# Fitting an antibody to the loops of At1g05835

A methionine, flanked by a proline and a cysteine, sits in a loop of At1g05835, an uncharacterized protein from Arabidopsis thaliana. It belongs to a proline-rich site made mostly of loops, and the binder modelled against that site is an antibody Fv.

Target sequence: AICEGKSSEPAVRQTQVKWREGKKFRVEVMNKCPMCPIINLRLKCQGFPQSLVDPTFLRVLSSSAGNCVVNDGLPLSPMQTLSFNYSNTHQFALRPLSWSFQCE

Starting antibody: VH: EVQLVQSGAEVKKPGASVKVSCKASGYTFTTGVIHWVRQAPGQGLEWIGGIYPKDGITKYRRKFQGRVTMTADTSTSTVYMELSSLRSEDTAVYYCTRVDLSLHHLPFDYWGQGTLVTVSS VL: DVQVTQSPSSLSASVGDRVTITCRSSQSLQYRNGNKYLSWYLHKPGKAPQLLIYGASNRASGVPDRFSGSGSGTDFTLTISSLQPEDFATYYCLQYYGSRWTFGQGTKVEIK

Predicted structure:
């Protein structure tokens, strides 16, 4: 079936934005499937505090368990990137946890 | 500026195959998905399938599975649709059309001029 | 596959008439964030189809104000508020969620 391989795993990239008043990180979350929307996308987000981000981009379900919902679980279109920034002294690890492709 | 230019009309006998080309220009070929849609005489529009040229990933409508093959040549920015085991019901105008993956809210936005395929005994 | 069914299959109308075409989907095309995966196309013989409406209610670039779309869930409507001579054509709805997109069977709008 389409988008079932490891190469279709959603991508999470973080880059430090050039800003001199502390550190700011740009997070880009991408649906790598060119044909199907992705839904119910969750990230492993150990220790990430909700106060750093608008919950419509990333909602912290459990900081201790490291479970965050991207886009309230709503669809991202094929190859769509959702982007947001946060400011912190250190970068948090953010990695895909679970997702579903809507190929039907 | 975006253009999809298709190959010319074809006349085929039942049981044969046809391969229609669609050459894209005016955009970065690997940022879109090319789909094929046909219209038989007196009938509506019918989606056949699509191909993502960068990776060759394809999806076909179930009724065409096993008879249609889509391929892409990124060096020439061209997509091909081959339909085999032709029947008279396959007589139609075949269109290629694009989905721009950077424009997530739009369906098919640009269309080729159409290619008439006639299947007759 | 998601099925979409248009009504009516054809209609006759005069220039200036208000025309309404409906499209019903076998499953909801609306999501909680408000996105609606239903579009409308105009098609004339010998020409490529033309996008009129996307997202149920948004006019594509260059489409006249007399075309409007509405609807939610499984029921969607295309309205032409005052039919013009160039509007005699066949109209198709297209659902475009997922990877297998489907057209309605078409509605032919003919001059009376």
């Amino acid at each position: 079936a389409i988008c079932e391989g490891k190469s279709s795993e959603p991508a999470v990239r973080q880059t430090q934005v050039k800003w001199r008043e502390g550190k700011k990180f740009r997070v880009e979350v991408m649906n790598k499937c060119p044909m199907c929307p992705i839904i119910n996308l969750r990230l492993k987000c150990q220790g990430f505090p909700q106060s750093l981000v608008d919950p419509t981009f990333l909602r912290v379900l459990s900081s201790s368990a490291g479970n965050c919902v991207v886009n309230d679980g709503l669809p991202l279109s094929p190859m769509q990137t959702l982007s947001f920034n946060y400011s912190n002294t250190h970068q948090f690890a953010l990695r895909p946890l679970s997702w579903s492709f809507q190929c039907e | 500026e975006v253009q999809l230019v298709q190959s010319g009309a074809e006349v085929k006998k039942p049981g044969a195959s046809v391969k229609v080309s669609c050459k894209a220009s005016g955009y970065t070929f690997t940022t879109g998905v090319i789909h094929w849609v046909r219209q038989a005489p007196g009938q509506g529009l019918e989606w056949i399938g699509g191909i993502y040229p960068k990776d060759g990933i394809t999806k076909y409508r179930r009724k065409f599975q096993g008879r249609v093959t889509m391929t892409a040549d990124t060096s020439t920015s061209t997509v091909y649709m081959e339909l085999s085991s032709l029947r008279s019901e396959d007589t139609a105008v075949y269109y290629c059309t694009r989905v721009d993956l950077s424009l997530h809210h739009l369906p098919f936005d640009y269309w080729g001029q159409g290619t008439l395929v006639t299947v007759s005994s | 596959d998601v099925q979409v069914t248009q009504s009516p299959s054809s209609l006759s109308a005069s220039v200036g008439d208000r025309v309404t075409i409906t499209c019903r989907s076998s499953q909801s095309l609306q999501y909680r964030n408000g996105n609606k995966y239903l579009s409308w196309y105009l098609h004339k013989p010998g020409k490529a189809p033309q996008l009129l409406i996307y997202g149920a209610s948004n006019r594509a670039s260059g489409v006249p104000d007399r075309f409007s779309g509405s609807g939610s869930g499984t029921d969607f409507t295309l309205t032409i508020s005052s039919l013009q001579p160039e509007d005699f054509a066949t109209y198709y709805c297209l659902q475009y969620y997922g990877s297998r997109w489907t057209f309605g069977q078409g509605t032919k709008v003919e001059i009376k």

All structures and binding effects here come from a computer model, not from measurement. Numbering runs sequentially along each chain and follows no antibody scheme.

In the starting model, that methionine, target M35, lies against heavy-chain V33, while target P34 meets heavy-chain Y52 and I57. Heavy-chain L101 covers target P78 and M79. Light-chain Y31 and R32 rest on target P75 and L74 respectively, and both heavy-chain R62 and light-chain R100 form salt bridges with target E104. Each variant is built on the best design so far, called the parent sequence, and compared with it.

## The loops facing target P34 and L74 to M79

With heavy-chain I51D/L101V, predicted binding goes down sharply. In the parent sequence, I51 of CDR-H2 only grazes target M35, and L101 of CDR-H3 lies on target P78 and M79. The variant has no reliable pose, so its contacts cannot be read. Aspartate may put a charge in a nonpolar place, and valine may reach the target poorly. Neither mutation is kept.

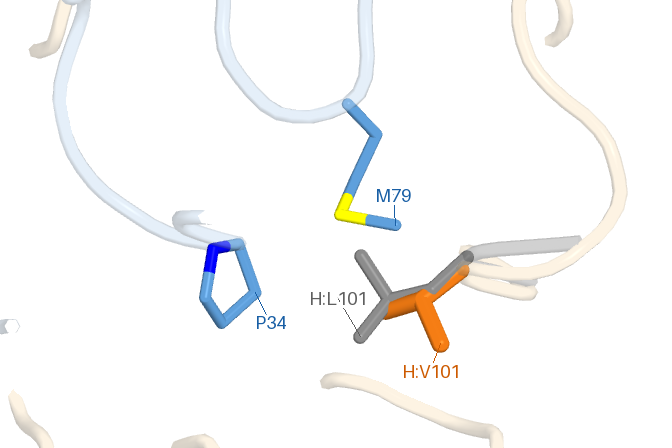
Heavy-chain L101V near target P34 and M79, with the parent overlaid on the new pose, the old side chain gray, the new one orange and target residues blue. The close-ups each come from a single predicted structure, whose polar contacts are dashed; the text follows the consensus of the predictions, so the two can differ.

Light-chain Y31W/N33F, in CDR-L1, is predicted to be affinity-reducing. Tryptophan keeps the tyrosine's contact with target P75 and adds L74. Phenylalanine lies against target T56, F57, N71 and L82, where asparagine only brushed L74. Across the interface, heavy-chain H105 gains target P78 as heavy-chain H104 releases target Q80. Added contacts need not mean a better fit, and the pair is dropped.

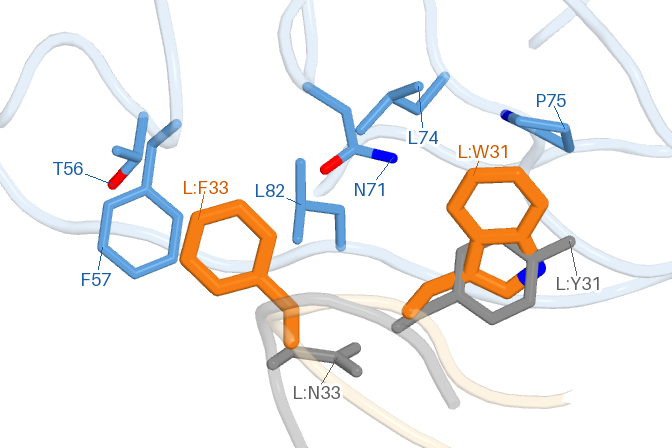
Light-chain Y31W/N33F with target T56, F57, N71, L74, P75 and L82.

Binding is next assessed for heavy-chain Y52L/T58K with light-chain R32N; this variant is predicted to bind far less strongly than the parent sequence. Before mutation, Y52 covers target P34, T58 skims target I2 and M35, and R32 leans on target L74. Afterwards, no dependable pose emerges. Aromatic rings stack well against proline, so losing Y52 is a plausible cause, though it is not isolated. The starting sequence remains the parent.

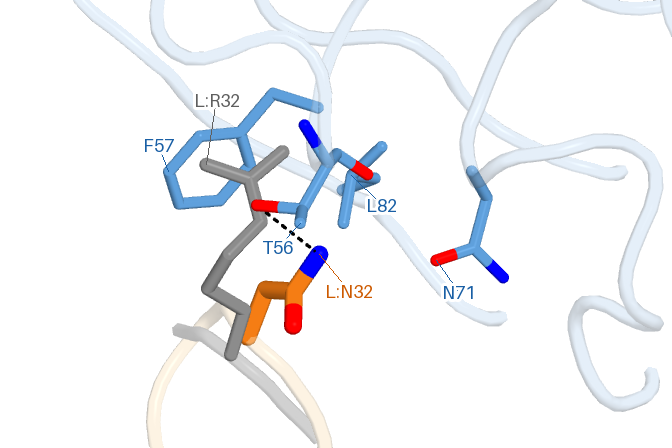
Light-chain R32N, overlaid on the new pose, with target T56, F57, N71 and L82.

Heavy-chain L101F and light-chain Y96F/W101Y, applied together, yield a tighter predicted binder. Heavy-chain F101 keeps the leucine's contacts with target P78 and M79 and also reaches P34, so its broad ring spans separate stretches of the target. Neither CDR-L3 position touches the target steadily, before or after. Heavy-chain K59 gains target M35, heavy-chain H104 leaves target Q80, and light-chain R100 trades its salt bridge with target E104 for a backbone hydrogen bond. The credit cannot be divided, and all three mutations enter the parent sequence.

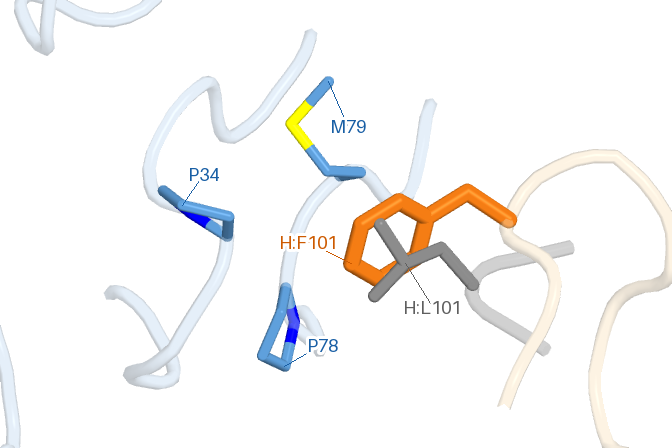
Heavy-chain L101F with target P34, P78 and M79.

## Around CDR-H2 and the light-chain loops

Heavy-chain G56S with light-chain Q30V is expected to weaken the complex. These positions, in CDR-H2 and CDR-L1, hold no lasting target contact in either form. Yet heavy-chain F101 loses target P78, light-chain Y31 loses its packing against target P75, and light-chain R100 loses its hydrogen bond to target E104, although heavy-chain K59 gains target C103. The mutations may act indirectly, through loop shape, and are discarded.

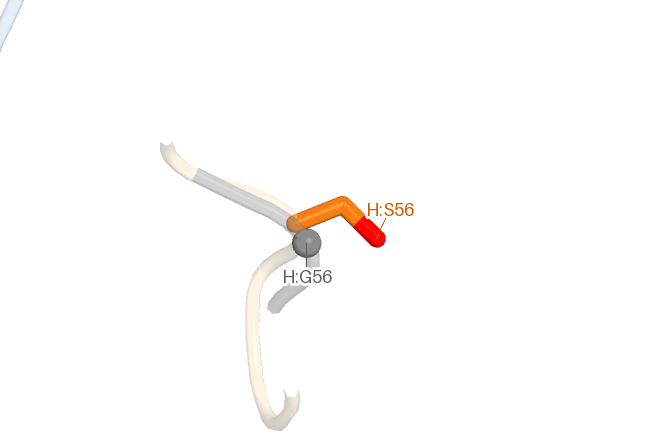
Heavy-chain G56S, with no target residue near enough to draw.

Following heavy-chain V33F and light-chain Y31Q, the antibody is predicted to bind far less tightly. V33 of CDR-H1 had touched target M35, while Y31 both lay against target P75 and hydrogen-bonded to its backbone. The variant cannot be placed with confidence. Phenylalanine may crowd the methionine, and glutamine offers the proline no ring. The parent sequence stands.

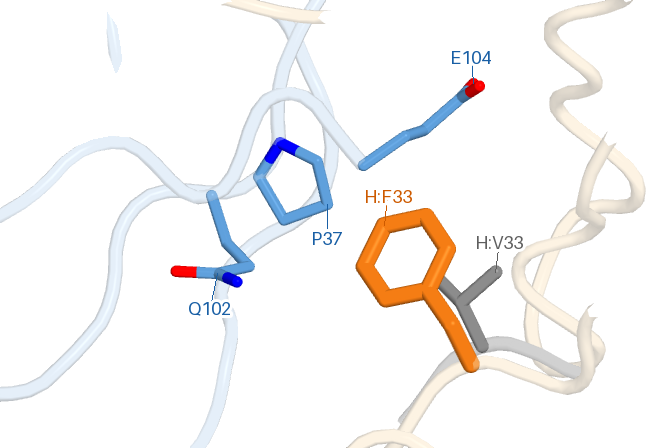
Heavy-chain V33F, overlaid on the new pose, with target P37, Q102 and E104.

With heavy-chain Y52V/F101V, computed binding drops steeply. Both original rings contact target P34, and F101 also covers target P78 and M79. The variant has no trustworthy pose and is set aside. Short, branched valines probably cannot replace that much nonpolar surface.

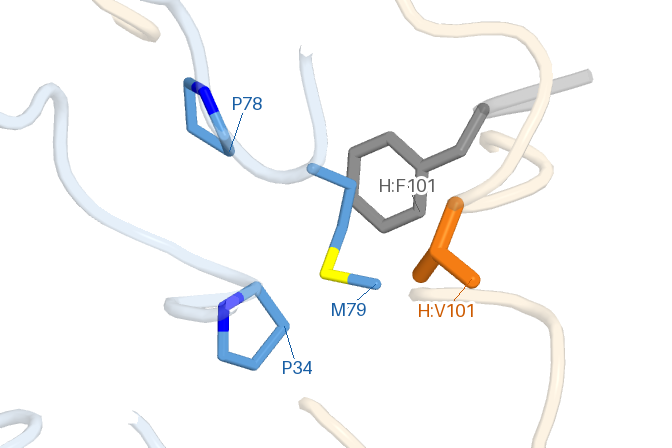
Heavy-chain F101V with target P34, P78 and M79.

Heavy-chain K59Q with light-chain R100K is modelled as affinity-reducing. In CDR-H2, glutamine preserves the lysine's contacts with target I2 and M35. In CDR-L3, the new lysine forms a salt bridge with target E104, replacing the arginine's packing and backbone hydrogen bond. Meanwhile, light-chain R32 exchanges its salt bridge with target D72 for a backbone hydrogen bond. These modest trades point to no single cause, and neither mutation is retained.

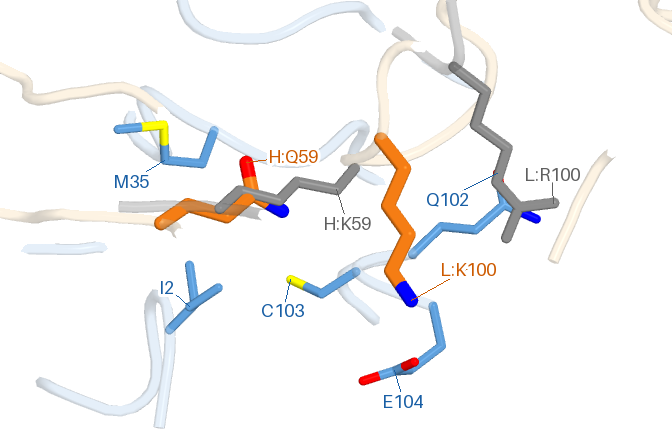
Heavy-chain K59Q and light-chain R100K with target I2, M35, Q102, C103 and E104.

When heavy-chain I51W/Y52V is assessed, it is predicted to bind much less strongly than the parent sequence. The faint contact of I51 with target M35 and the packing of Y52 on target P34 give way to an uncertain pose, and the variant is rejected. Tryptophan may be too bulky here, but every variant lacking Y52 fares similarly, which suggests that the tyrosine matters.

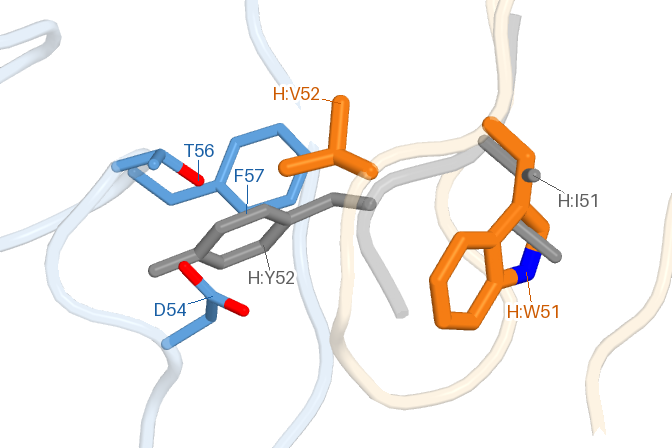
Heavy-chain I51W/Y52V, overlaid on the new pose, with target D54, T56 and F57.

Heavy-chain G50Y and light-chain Y31L, applied to the parent sequence, yield a far looser predicted binder. No convincing pose remains. G50 of CDR-H2 lies just within reach of target M35, where a tyrosine may find no room. Leucine, for its part, lacks the ring and hydroxyl that Y31 can offer target P75. Both mutations are left behind.

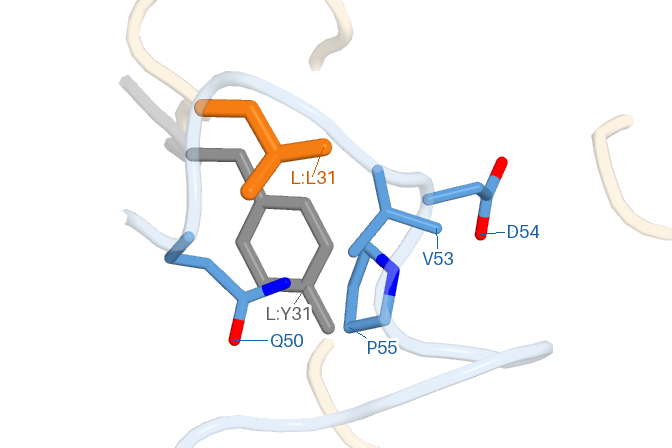
Light-chain Y31L, overlaid on the new pose, with target Q50, V53, D54 and P55.

## The CDR3 loops and the target's C-terminal end

Heavy-chain P107A with light-chain L29F is expected to strengthen the complex. Position 107, in CDR-H3, has no steady target contact as either residue. In CDR-L1, F29 reaches target Q102, whereas leucine had no stable partner. The pose shifts: heavy-chain L106 meets target P78, light-chain F96 meets target P37, and light-chain R32 hydrogen-bonds to target N71. The larger ring, a loop freed from proline's constraint, or both may let the antibody settle differently. Both mutations join the parent sequence.

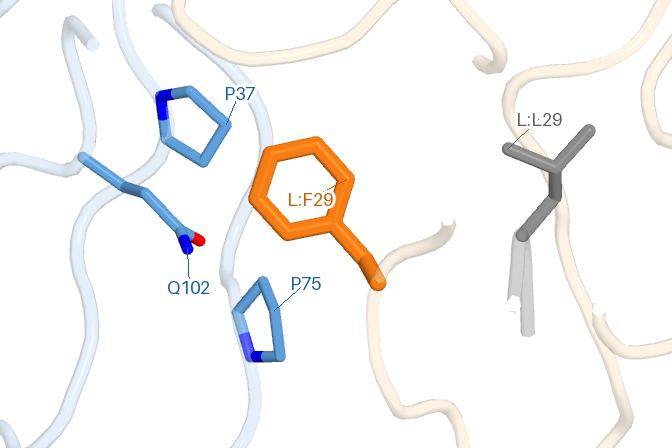
Light-chain L29F, overlaid on the new pose, with target P37, P75 and Q102.

Following heavy-chain T31E and light-chain N58T, the antibody is predicted to bind about as tightly as the parent sequence. Neither position, in CDR-H1 or CDR-L2, engages the target before or after. Heavy-chain H104 picks up target S77 and Q80, and light-chain Y31 picks up target I39, while light-chain R32 lets go of target N71, D72 and L74. Gains and losses may cancel, and the parent sequence is unchanged.

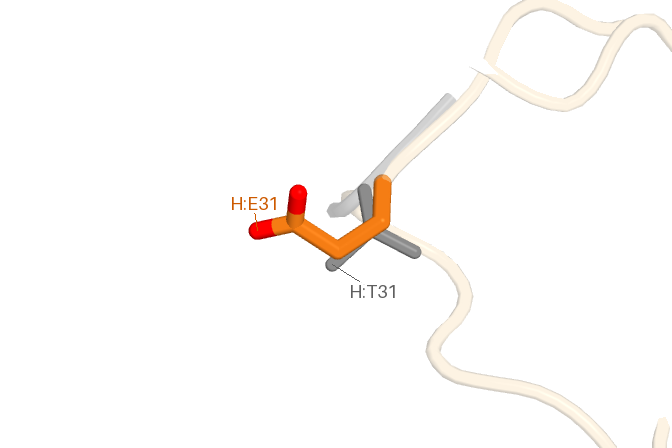
Heavy-chain T31E, with no target residue within drawing range.

With heavy-chain T31E and light-chain R100S, predicted binding goes down. E31 again finds no partner, and serine gives up the arginine's salt bridge with target E104. Light-chain S99 also loses its packing against target C103, and light-chain R32 its hydrogen bond to target N71, though heavy-chain H104 again gains target S77 and Q80. Since the previous variant tolerates T31E, R100S is the likelier cause. The pair is not adopted.

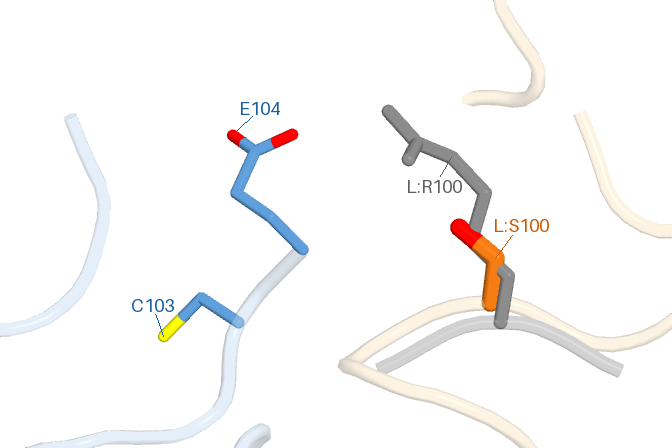
Light-chain R100S with target C103 and E104.

Heavy-chain I51K/F101L is computed to be roughly affinity-neutral. Lysine, like isoleucine, hardly touches target M35, so position 51 can accept at least this charged residue. Leucine keeps target P34 and M79 but gives up P78. New contacts, including heavy-chain H104 with target M79 and heavy-chain I57 with target C3, may compensate. The parent sequence stays.

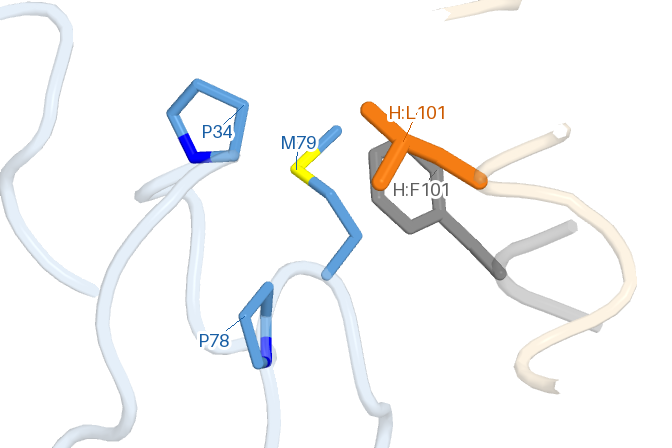
Heavy-chain F101L with target P34, P78 and M79.

Assessed next, heavy-chain F101L with light-chain Q30L is predicted to bind about as strongly as the parent sequence. L101 again holds target P34 and M79 without P78, and light-chain position 30 only skirts target L74 and P75 in either form. Neither mutation is carried forward. These two leucine variants suggest that, in this background, heavy-chain position 101 does not need to be aromatic.

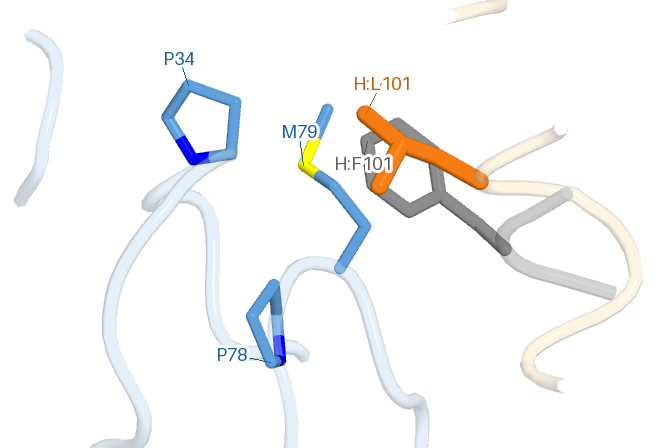
Heavy-chain F101L beside target P34, P78 and M79.

Light-chain N58S/R100T, applied to the parent sequence, yields a slightly tighter predicted binder. Position 58 still has no steady contact, and threonine surrenders the salt bridge with target E104. Light-chain Y31 gains target L76 and S77, while heavy-chain L106 leaves target P78 and light-chain F96 leaves target P37. The salt bridge thus appears dispensable, and its loss alone is unlikely to explain the R100S result. Neither mutation can claim the small gain, and both are kept.

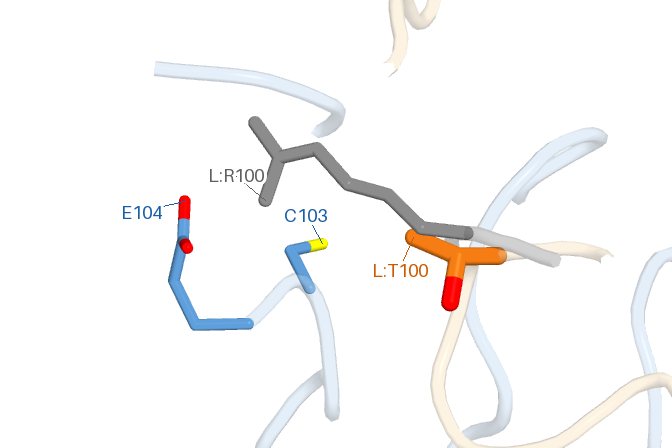
Light-chain R100T with target C103 and E104.

## The whole interface

The best design carries heavy-chain L101F/P107A and light-chain L29F/N58S/Y96F/R100T/W101Y. It has a confidently modelled interface and is predicted to bind far better than the starting antibody.

Final sequence: VH: EVQLVQSGAEVKKPGASVKVSCKASGYTFTTGVIHWVRQAPGQGLEWIGGIYPKDGITKYRRKFQGRVTMTADTSTSTVYMELSSLRSEDTAVYYCTRVDFSLHHLAFDYWGQGTLVTVSS VL: DVQVTQSPSSLSASVGDRVTITCRSSQSFQYRNGNKYLSWYLHKPGKAPQLLIYGASSRASGVPDRFSGSGSGTDFTLTISSLQPEDFATYYCLQFYGSTYTFGQGTKVEIK

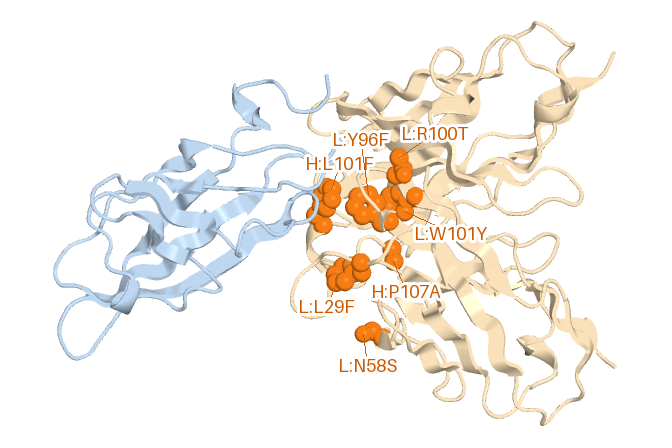
The final complex, with the target pale blue, the antibody pale orange and the side chains that differ from the start as orange spheres.

The predictions favor a binder that covers this target's prolines and methionines with nonpolar surface. Around target P34 and M35, that means an aromatic heavy-chain Y52, supported by heavy-chain I57, the compact V33 and the long K59. Heavy-chain position 101 suits phenylalanine or leucine against target P34 and M79.

Along target N71 to P78, the favored light chain places Y31 on target P75 to S77, hydrogen-bonds Y37 to target S77 and sets F96 on target P78. Light-chain R32 supplies polar contacts to target N71 and D72, and light-chain S99 holds the backbone of target C103. Heavy-chain A107 and light-chain F29 are favored as a pair, perhaps for their effect on the pose, while light-chain position 100 need not be charged.

The predictions disfavor variants that replace heavy-chain Y52 or light-chain Y31, shorten heavy-chain position 101 to valine, or put a large ring at heavy-chain position 33 or 50. Each of these warnings rests on mutations made in combination.